The starting design is a 123-residue nanobody modelled against a BrnT family toxin from Sphingobium fuliginis. It sits across several of the toxin's strands and their neighbouring loops.

Target: MEVESDPAKDATNIAKHGVSLQAAERFDWDTALVVEDDRFDYGEMRFYAVGYIGDRLHTLIYADGSHEDAVRAISLWPSTRAEVKRYEA

Starting design: QVQLVETGGGLVQAGGSLRLSCAASGSISSVLLIGWFRQAPGKEREFVATIVWSSGNTYYADSVKGRFTISRDNGKNMVYLQMHSLKPEDTAIYYCAATNRPLIRSSSWYQYWGQGTQVTVSS

Here is the predicted structure of the unmutated complex.
Amino acid sequence: MEVESDPAKDATNIAKHGVSLQAAERFDWDTALVVEDDRFDYGEMRFYAVGYIGDRLHTLIYADGSHEDAVRAISLWPSTRAEVKRYEA
Amino acid sequence: QVQLVETGGGLVQAGGSLRLSCAASGSISSVLLIGWFRQAPGKEREFVATIVWSSGNTYYADSVKGRFTISRDNGKNMVYLQMHSLKPEDTAIYYCAATNRPLIRSSSWYQYWGQGTQVTVSS
């Protein structure tokens, strides 16, 4: 699976969260919880995932990528305590 | 465990219509996507359409947009593929598939599969 990202969004994500969107290439999908992100009408399907990168849970917002084996990473951050609790519930 | 059973396949003339049904059972509340793939003789399995189980939001392959409609009935645990304006190139085995993983269009990321139902479109 390939991870695509917008360089401007990546720069913003690093500034805000201290994490590059490219870190999503190491996201553990086998144990991830994934739901649709329907908070807004984005004009596309977006998804909310909680999963491990290394030993730490991260939260990823992503959309469909440019080809069938790609996702487009939109935001990535270390999961909040609330997100960790929902993952562990 | 999710079990999927397709019905509704058959022989139809070009320009005709057909509706496929997929009956889902088991742990379907945890499923993110239920959709359809197809495989023509000598070709790789290709994505057709998928629906987000919880919301009903849909996504289609370009080759079927405007001709095929995917829908679901949560009360009956059913997913449907309504096919109109059928062409000989739509001839394939159609598979219902389900996943809780991220890739919408990649068959290798769909975890659960039905046995398939044959659709044959004659000229």

Numbering runs sequentially along each chain, with no antibody scheme. The binder's CDR1 rests on a hydrophobic patch around target Phe47, CDR2 hydrogen bonds to Glu36 and Asp64, and CDR3 covers Met1, Trp29 and the acidic loop from Asp64 to Asp69. All structures and binding outcomes here are computer predictions, not measurements. Mutations are always in the binder, and each design is built on and compared with the incumbent, the best so far.

The first design is Ser55Thr, in CDR2, where the serine hydrogen bonds to target Glu36. Adding it should make no real difference to predicted binding, and the incumbent stays. Threonine keeps the bond and also packs against Glu36, so the hydroxyl they share seems to be enough.

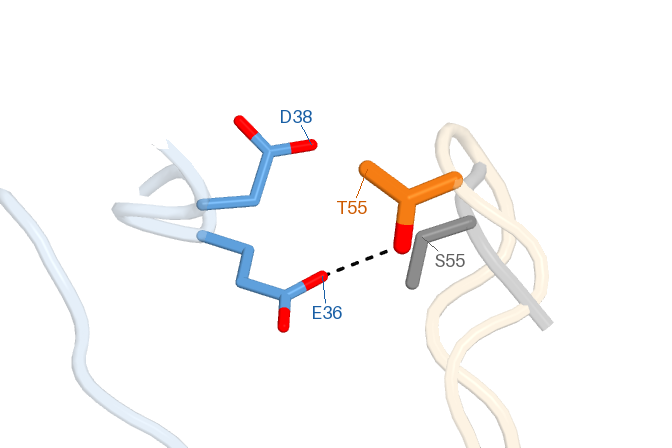
Ser55Thr beside target Glu36 and Asp38, with the old side chain in gray, the new one in orange and target residues in blue. Only one of the repeated predictions is pictured each time, with dashes for its possible hydrogen bonds; the description keeps to bonds found in a majority of the models.

Ser106Pro replaces a CDR3 serine that hydrogen bonds to target Asp69. The variant's predicted affinity sinks far below the incumbent's. No reliable pose emerges. Proline has neither a hydroxyl nor a backbone NH to offer the carboxylate, which may account for the loss.

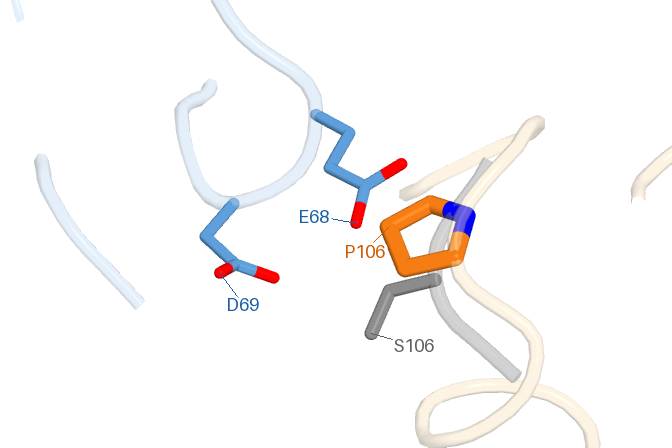
Ser106Pro with target Glu68 and Asp69.

Arg105Tyr changes the CDR3 arginine that forms a salt bridge with target Asp64, bonds to the backbone of Gly65 and His67, and packs against His67 and Glu68. Computed affinity after this mutation stands below the incumbent's. The binder's placement is uncertain, but a neutral ring is probably a poor substitute for a positive, hydrogen-donating group in this acidic loop.

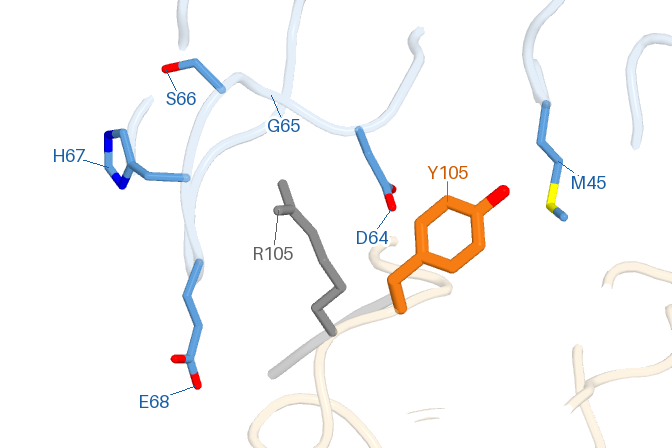
Arg105Tyr with the target loop from Asp64 to Glu68.

Leu103Gln alters a CDR3 leucine lying against target Met1, Asp69 and Ala70. Adding it is expected to make binding weaker. The complex is too uncertain to read contacts from, though a flexible polar amide may sit badly where the leucine packed.

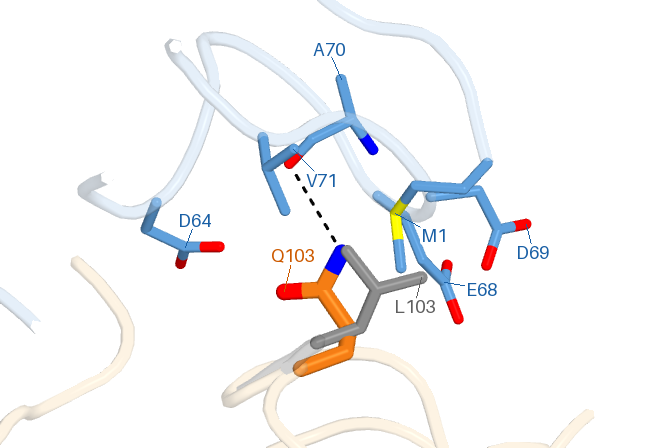
Leu103Gln among target Met1, Asp69, Ala70 and Val71.

Leu103Pro replaces the same leucine. This variant's modelled affinity rises above the incumbent's, and it takes over. Proline still touches target Met1 and Asp69 and trades Ala70 for Val71, while binder Arg101 gains packing on Trp29. The ring may hold CDR3 in a favorable bend while providing a compact nonpolar surface.

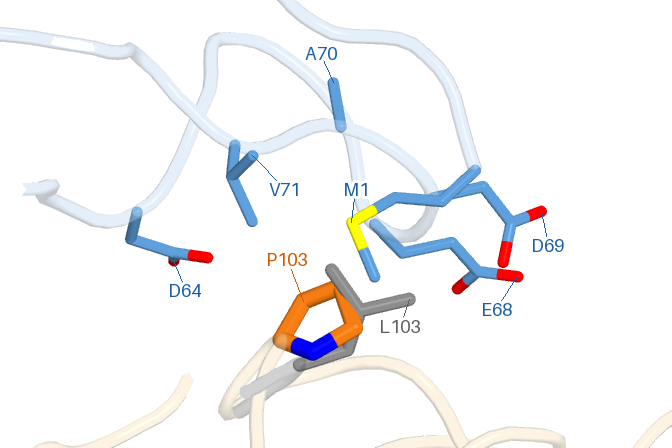
Leu103Pro among target Met1, Asp69, Ala70 and Val71.

Pro102Gly removes the neighbouring proline, which now packs against target Trp29, Tyr62 and Val71. Predicted affinity after this mutation stands above the incumbent's, so Gly102 is carried forward with Pro103. The side-chain packing gives way to a hydrogen bond from the glycine backbone to Tyr62. Glycine's flexibility and lack of bulk plausibly let the main chain approach the tyrosine.

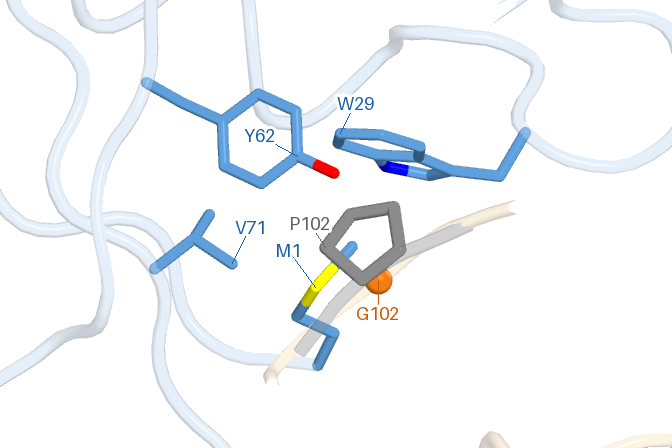
Pro102Gly with target Met1, Trp29, Tyr62 and Val71.

Ser106Met returns to the serine bonded to target Asp69. Adding it should weaken predicted binding. Methionine packs against Met1, Asp69 and Ala70 but loses the hydrogen bond. Elsewhere, binder Arg101 gives up its salt bridge with Asp30 for other contacts, and Leu32 leaves Val34. The larger side chain appears to shift the interface at a cost its packing does not repay.

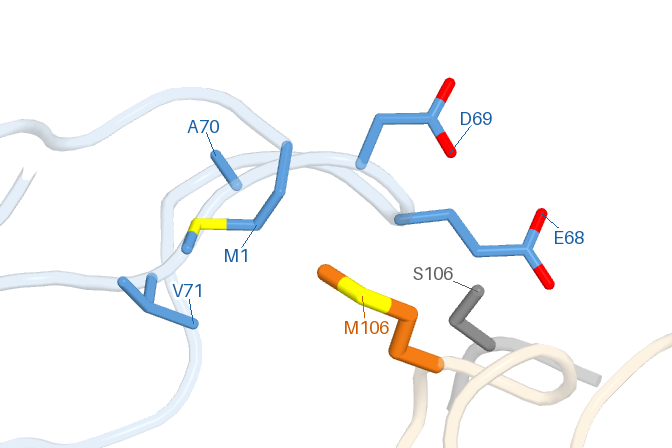
Ser106Met with target Met1, Asp69 and Ala70.

Leu32Gln+Ser106Lys changes both the CDR1 leucine resting on target Val34, Val35 and Phe47 and the serine at Asp69. The variant's predicted affinity falls far below the incumbent's, and its docking is unresolved. A polar amide on a hydrophobic patch and a long chain in the serine's place could each be responsible.

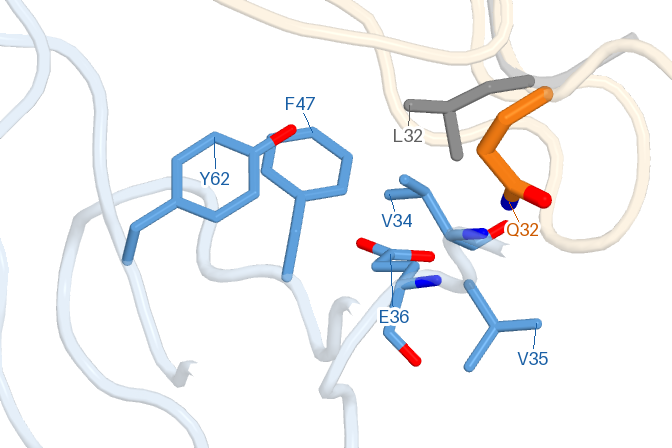
Leu32Gln with target Val34, Val35 and Phe47.

Pro103Lys+Ser106Arg replaces the proline against target Met1, Asp69 and Val71, along with the same serine. Computed affinity after this pair stands far below the incumbent's. Yet Lys103 forms a salt bridge with Asp64, and Arg106 forms one with Asp69. Packing is lost between binder Tyr59 and target Met45, Arg101 and Trp29, and Arg105 and Glu68. Matching charges apparently cannot make up for a disturbed fit, though neither mutation can be singled out.

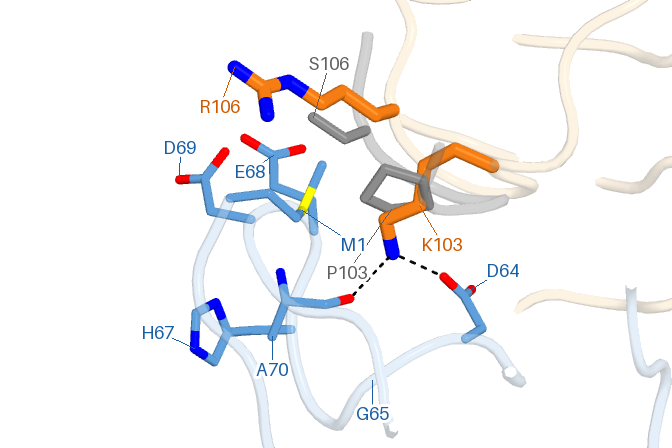
Pro103Lys+Ser106Arg with target Met1, Asp64, Glu68 and Asp69.

Ser55Thr+Ile104Met alters the serine bonded to target Glu36 and a CDR3 isoleucine packed against Met45, Phe47 and Asp64. Adding the pair is predicted to make binding tighter, and both mutations enter the incumbent. Thr55 again bonds to and packs against Glu36. Met104 keeps the isoleucine's partners and adds a backbone hydrogen bond to Asp64, while binder Tyr59 loses its packing on Met45. An unbranched side chain may let the backbone settle closer. Ser55Thr was neutral on an earlier background, but Met104 has not been tried alone, so the gain belongs to the pair.

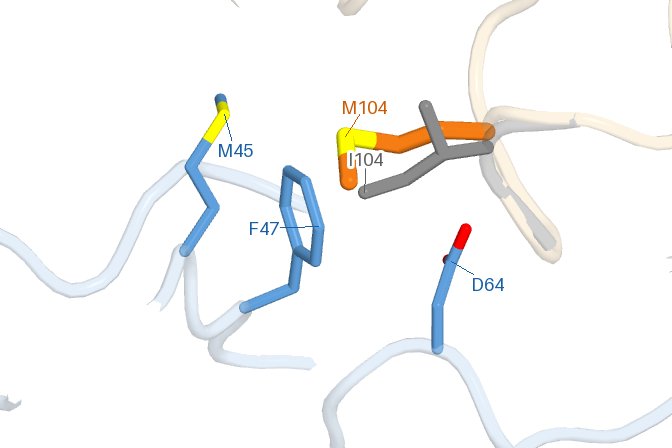
Ile104Met with target Met45, Phe47 and Asp64.

Asn57Arg+Arg105Tyr changes a CDR2 asparagine that bonds to and packs against target Glu36, and the arginine engaging Asp64, Gly65 and Glu68. The variant's modelled affinity drops far below the incumbent's. Arg57 makes a salt bridge with Glu36, but Tyr105 has only packing and a backbone bond to Asp64, and binder Arg101 loses its salt bridge with Asp30. The lost charge pairs are a likely cost, consistent with Arg105Tyr alone, while Arg57's own effect is unknown.

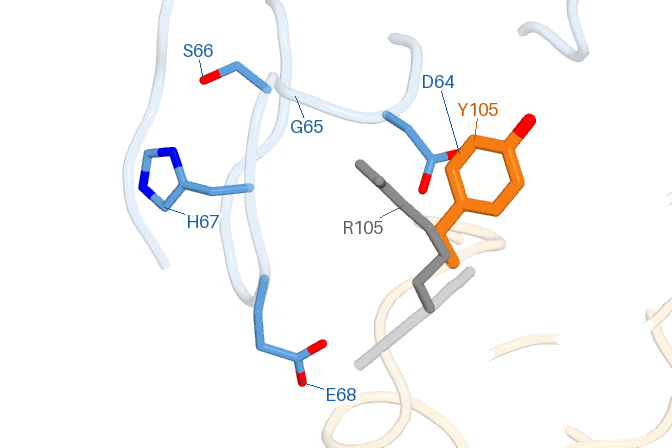
Arg105Tyr with the target loop from Asp64 to Glu68.

Arg101Pro replaces the CDR3 arginine that packs on target Trp29 and pairs with Asp30. Predicted affinity after this mutation stands far below the incumbent's. Proline retains the Trp29 contact but cannot form the salt bridge. The missing charge is the simplest explanation, and a stiffer backbone may contribute.

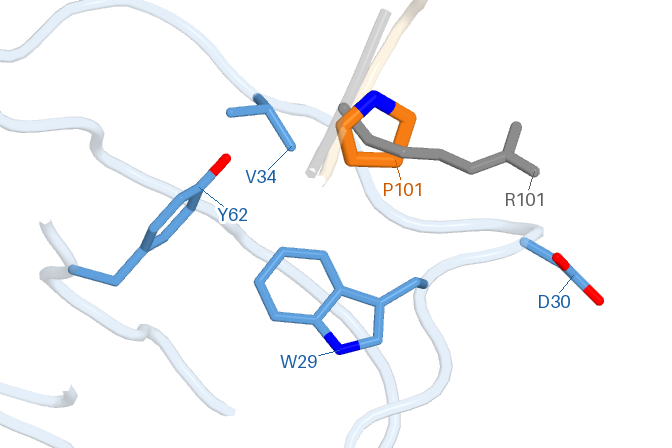
Arg101Pro with target Trp29, Asp30, Val34 and Tyr62.

Arg105Tyr+Ser106Arg alters the adjacent residues that hold target Asp64 and Asp69. Adding the pair is expected to make binding much weaker. The binder finds no dependable position on the toxin. Net charge is unchanged, which suggests that the acidic loop needs the arginine in a particular place.

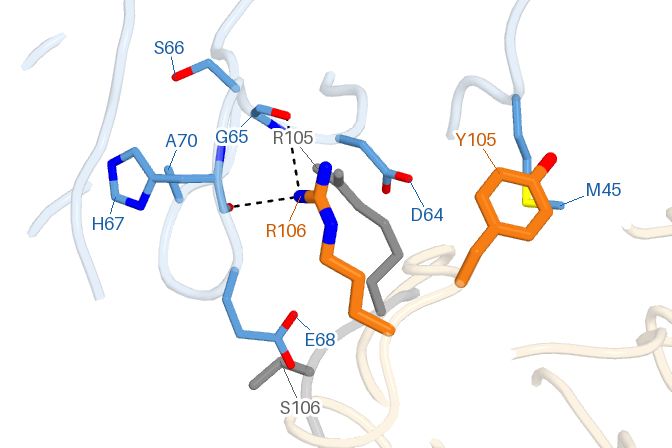
Arg105Tyr+Ser106Arg with target Asp64, Gly65, His67 and Glu68.

Asn100Thr+Ser108Phe changes two CDR3 residues that only graze target Val34 and Asp69, respectively. The variant's computed affinity stays about level with the incumbent's, and neither mutation is kept. The new side chains are just as peripheral, which probably explains why even a bulky phenylalanine matters little.

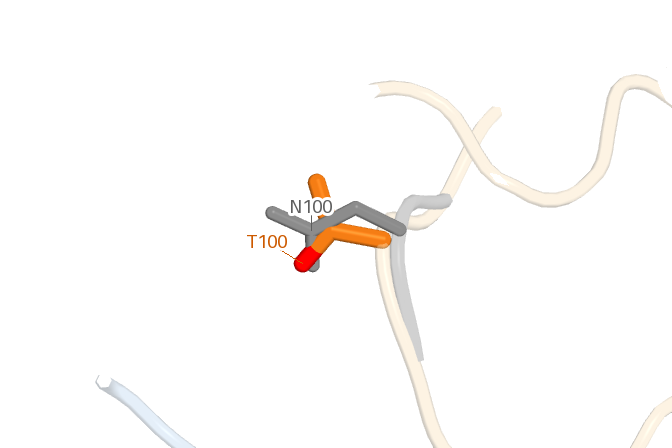
Asn100Thr, with no target residue near enough to be drawn.

Asn100Leu+Trp109Arg replaces that asparagine near target Val34 and the CDR3 tryptophan packed against Met1 and Trp29. Modelled affinity after this pair stands far below the incumbent's. Leu100 remains on the fringe. Arg109 keeps the Met1 contact, loses Trp29 and forms a salt bridge with Asp30, while binder Arg101 loses its own. Giving up aromatic packing merely to swap Asp30's partner looks a poor trade, although the two mutations are not separated.

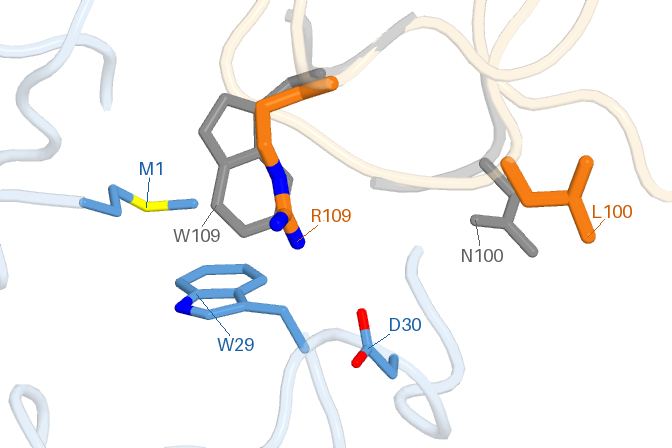
Asn100Leu+Trp109Arg with target Met1, Trp29 and Asp30.

Pro103Val replaces the proline, which now packs against target Met1 and Val71. Adding it should make predicted binding far weaker. Valine loses Met1 and only brushes Tyr62, Asp64 and Val71, and binder Thr55 loses its packing on Glu36. Since valine is also small and nonpolar, proline's advantage probably lies in the shape it gives the backbone.

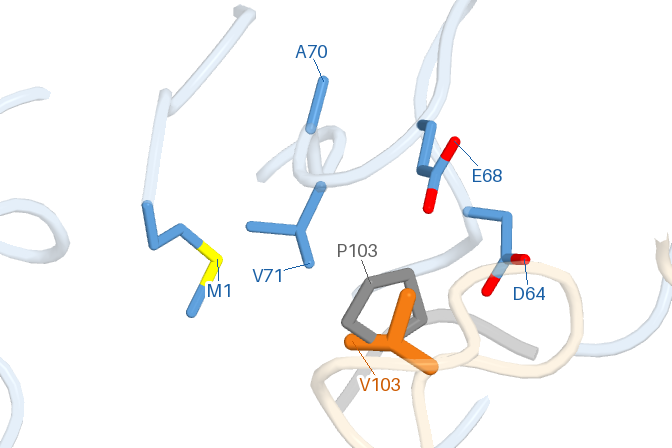
Pro103Val with target Met1, Asp64 and Val71.

The best design overall is Ser55Thr+Pro102Gly+Leu103Pro+Ile104Met. It is predicted to bind far better than the starting design, and its interface is modelled with confidence.

Final design: QVQLVETGGGLVQAGGSLRLSCAASGSISSVLLIGWFRQAPGKEREFVATIVWSTGNTYYADSVKGRFTISRDNGKNMVYLQMHSLKPEDTAIYYCAATNRGPMRSSSWYQYWGQGTQVTVSS

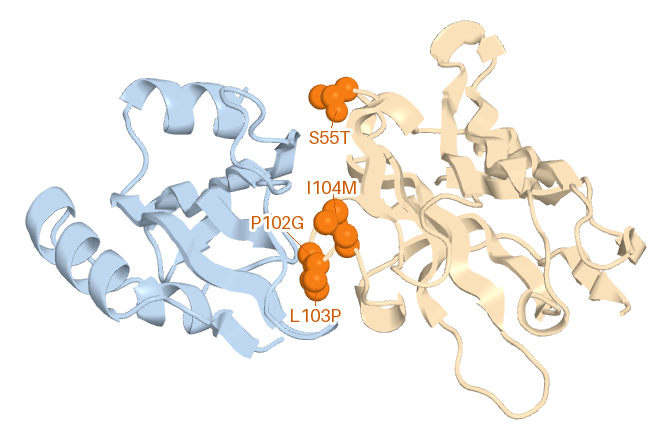
The final complex, with the target in pale blue, the binder in pale orange and side chains that differ from the start as orange spheres.

Against this target, the predictions favor a CDR3 that combines a well-shaped backbone with precisely placed charges. Binder Gly102 bonds through its main chain to target Tyr62, and Pro103 fits against Met1 and Val71, where leucine, glutamine and valine all do less well. Flexible, nonpolar Met104 covers Met45 and Phe47 and bonds through its backbone to Asp64. On either side, Arg101 pairs with Asp30 and Arg105 with Asp64. Position 106 favors a small hydrogen-bond donor for Asp69, as every design replacing the serine fares worse.

The favored design also keeps aromatic Trp109 on target Met1 and Trp29, and leucines 32 and 33 on the patch around Phe47. Val52 packs against Glu36 and Met45, while Asn57 and either serine or threonine at 55 bond to Glu36. Positions 100 and 108 seem to contribute little. The predictions argue against removing either CDR3 arginine, enlarging position 106, or trading packing residues for polar or charged ones. Although the site is acidic, every design that introduces a lysine or arginine has much lower predicted affinity, even when it forms a new salt bridge.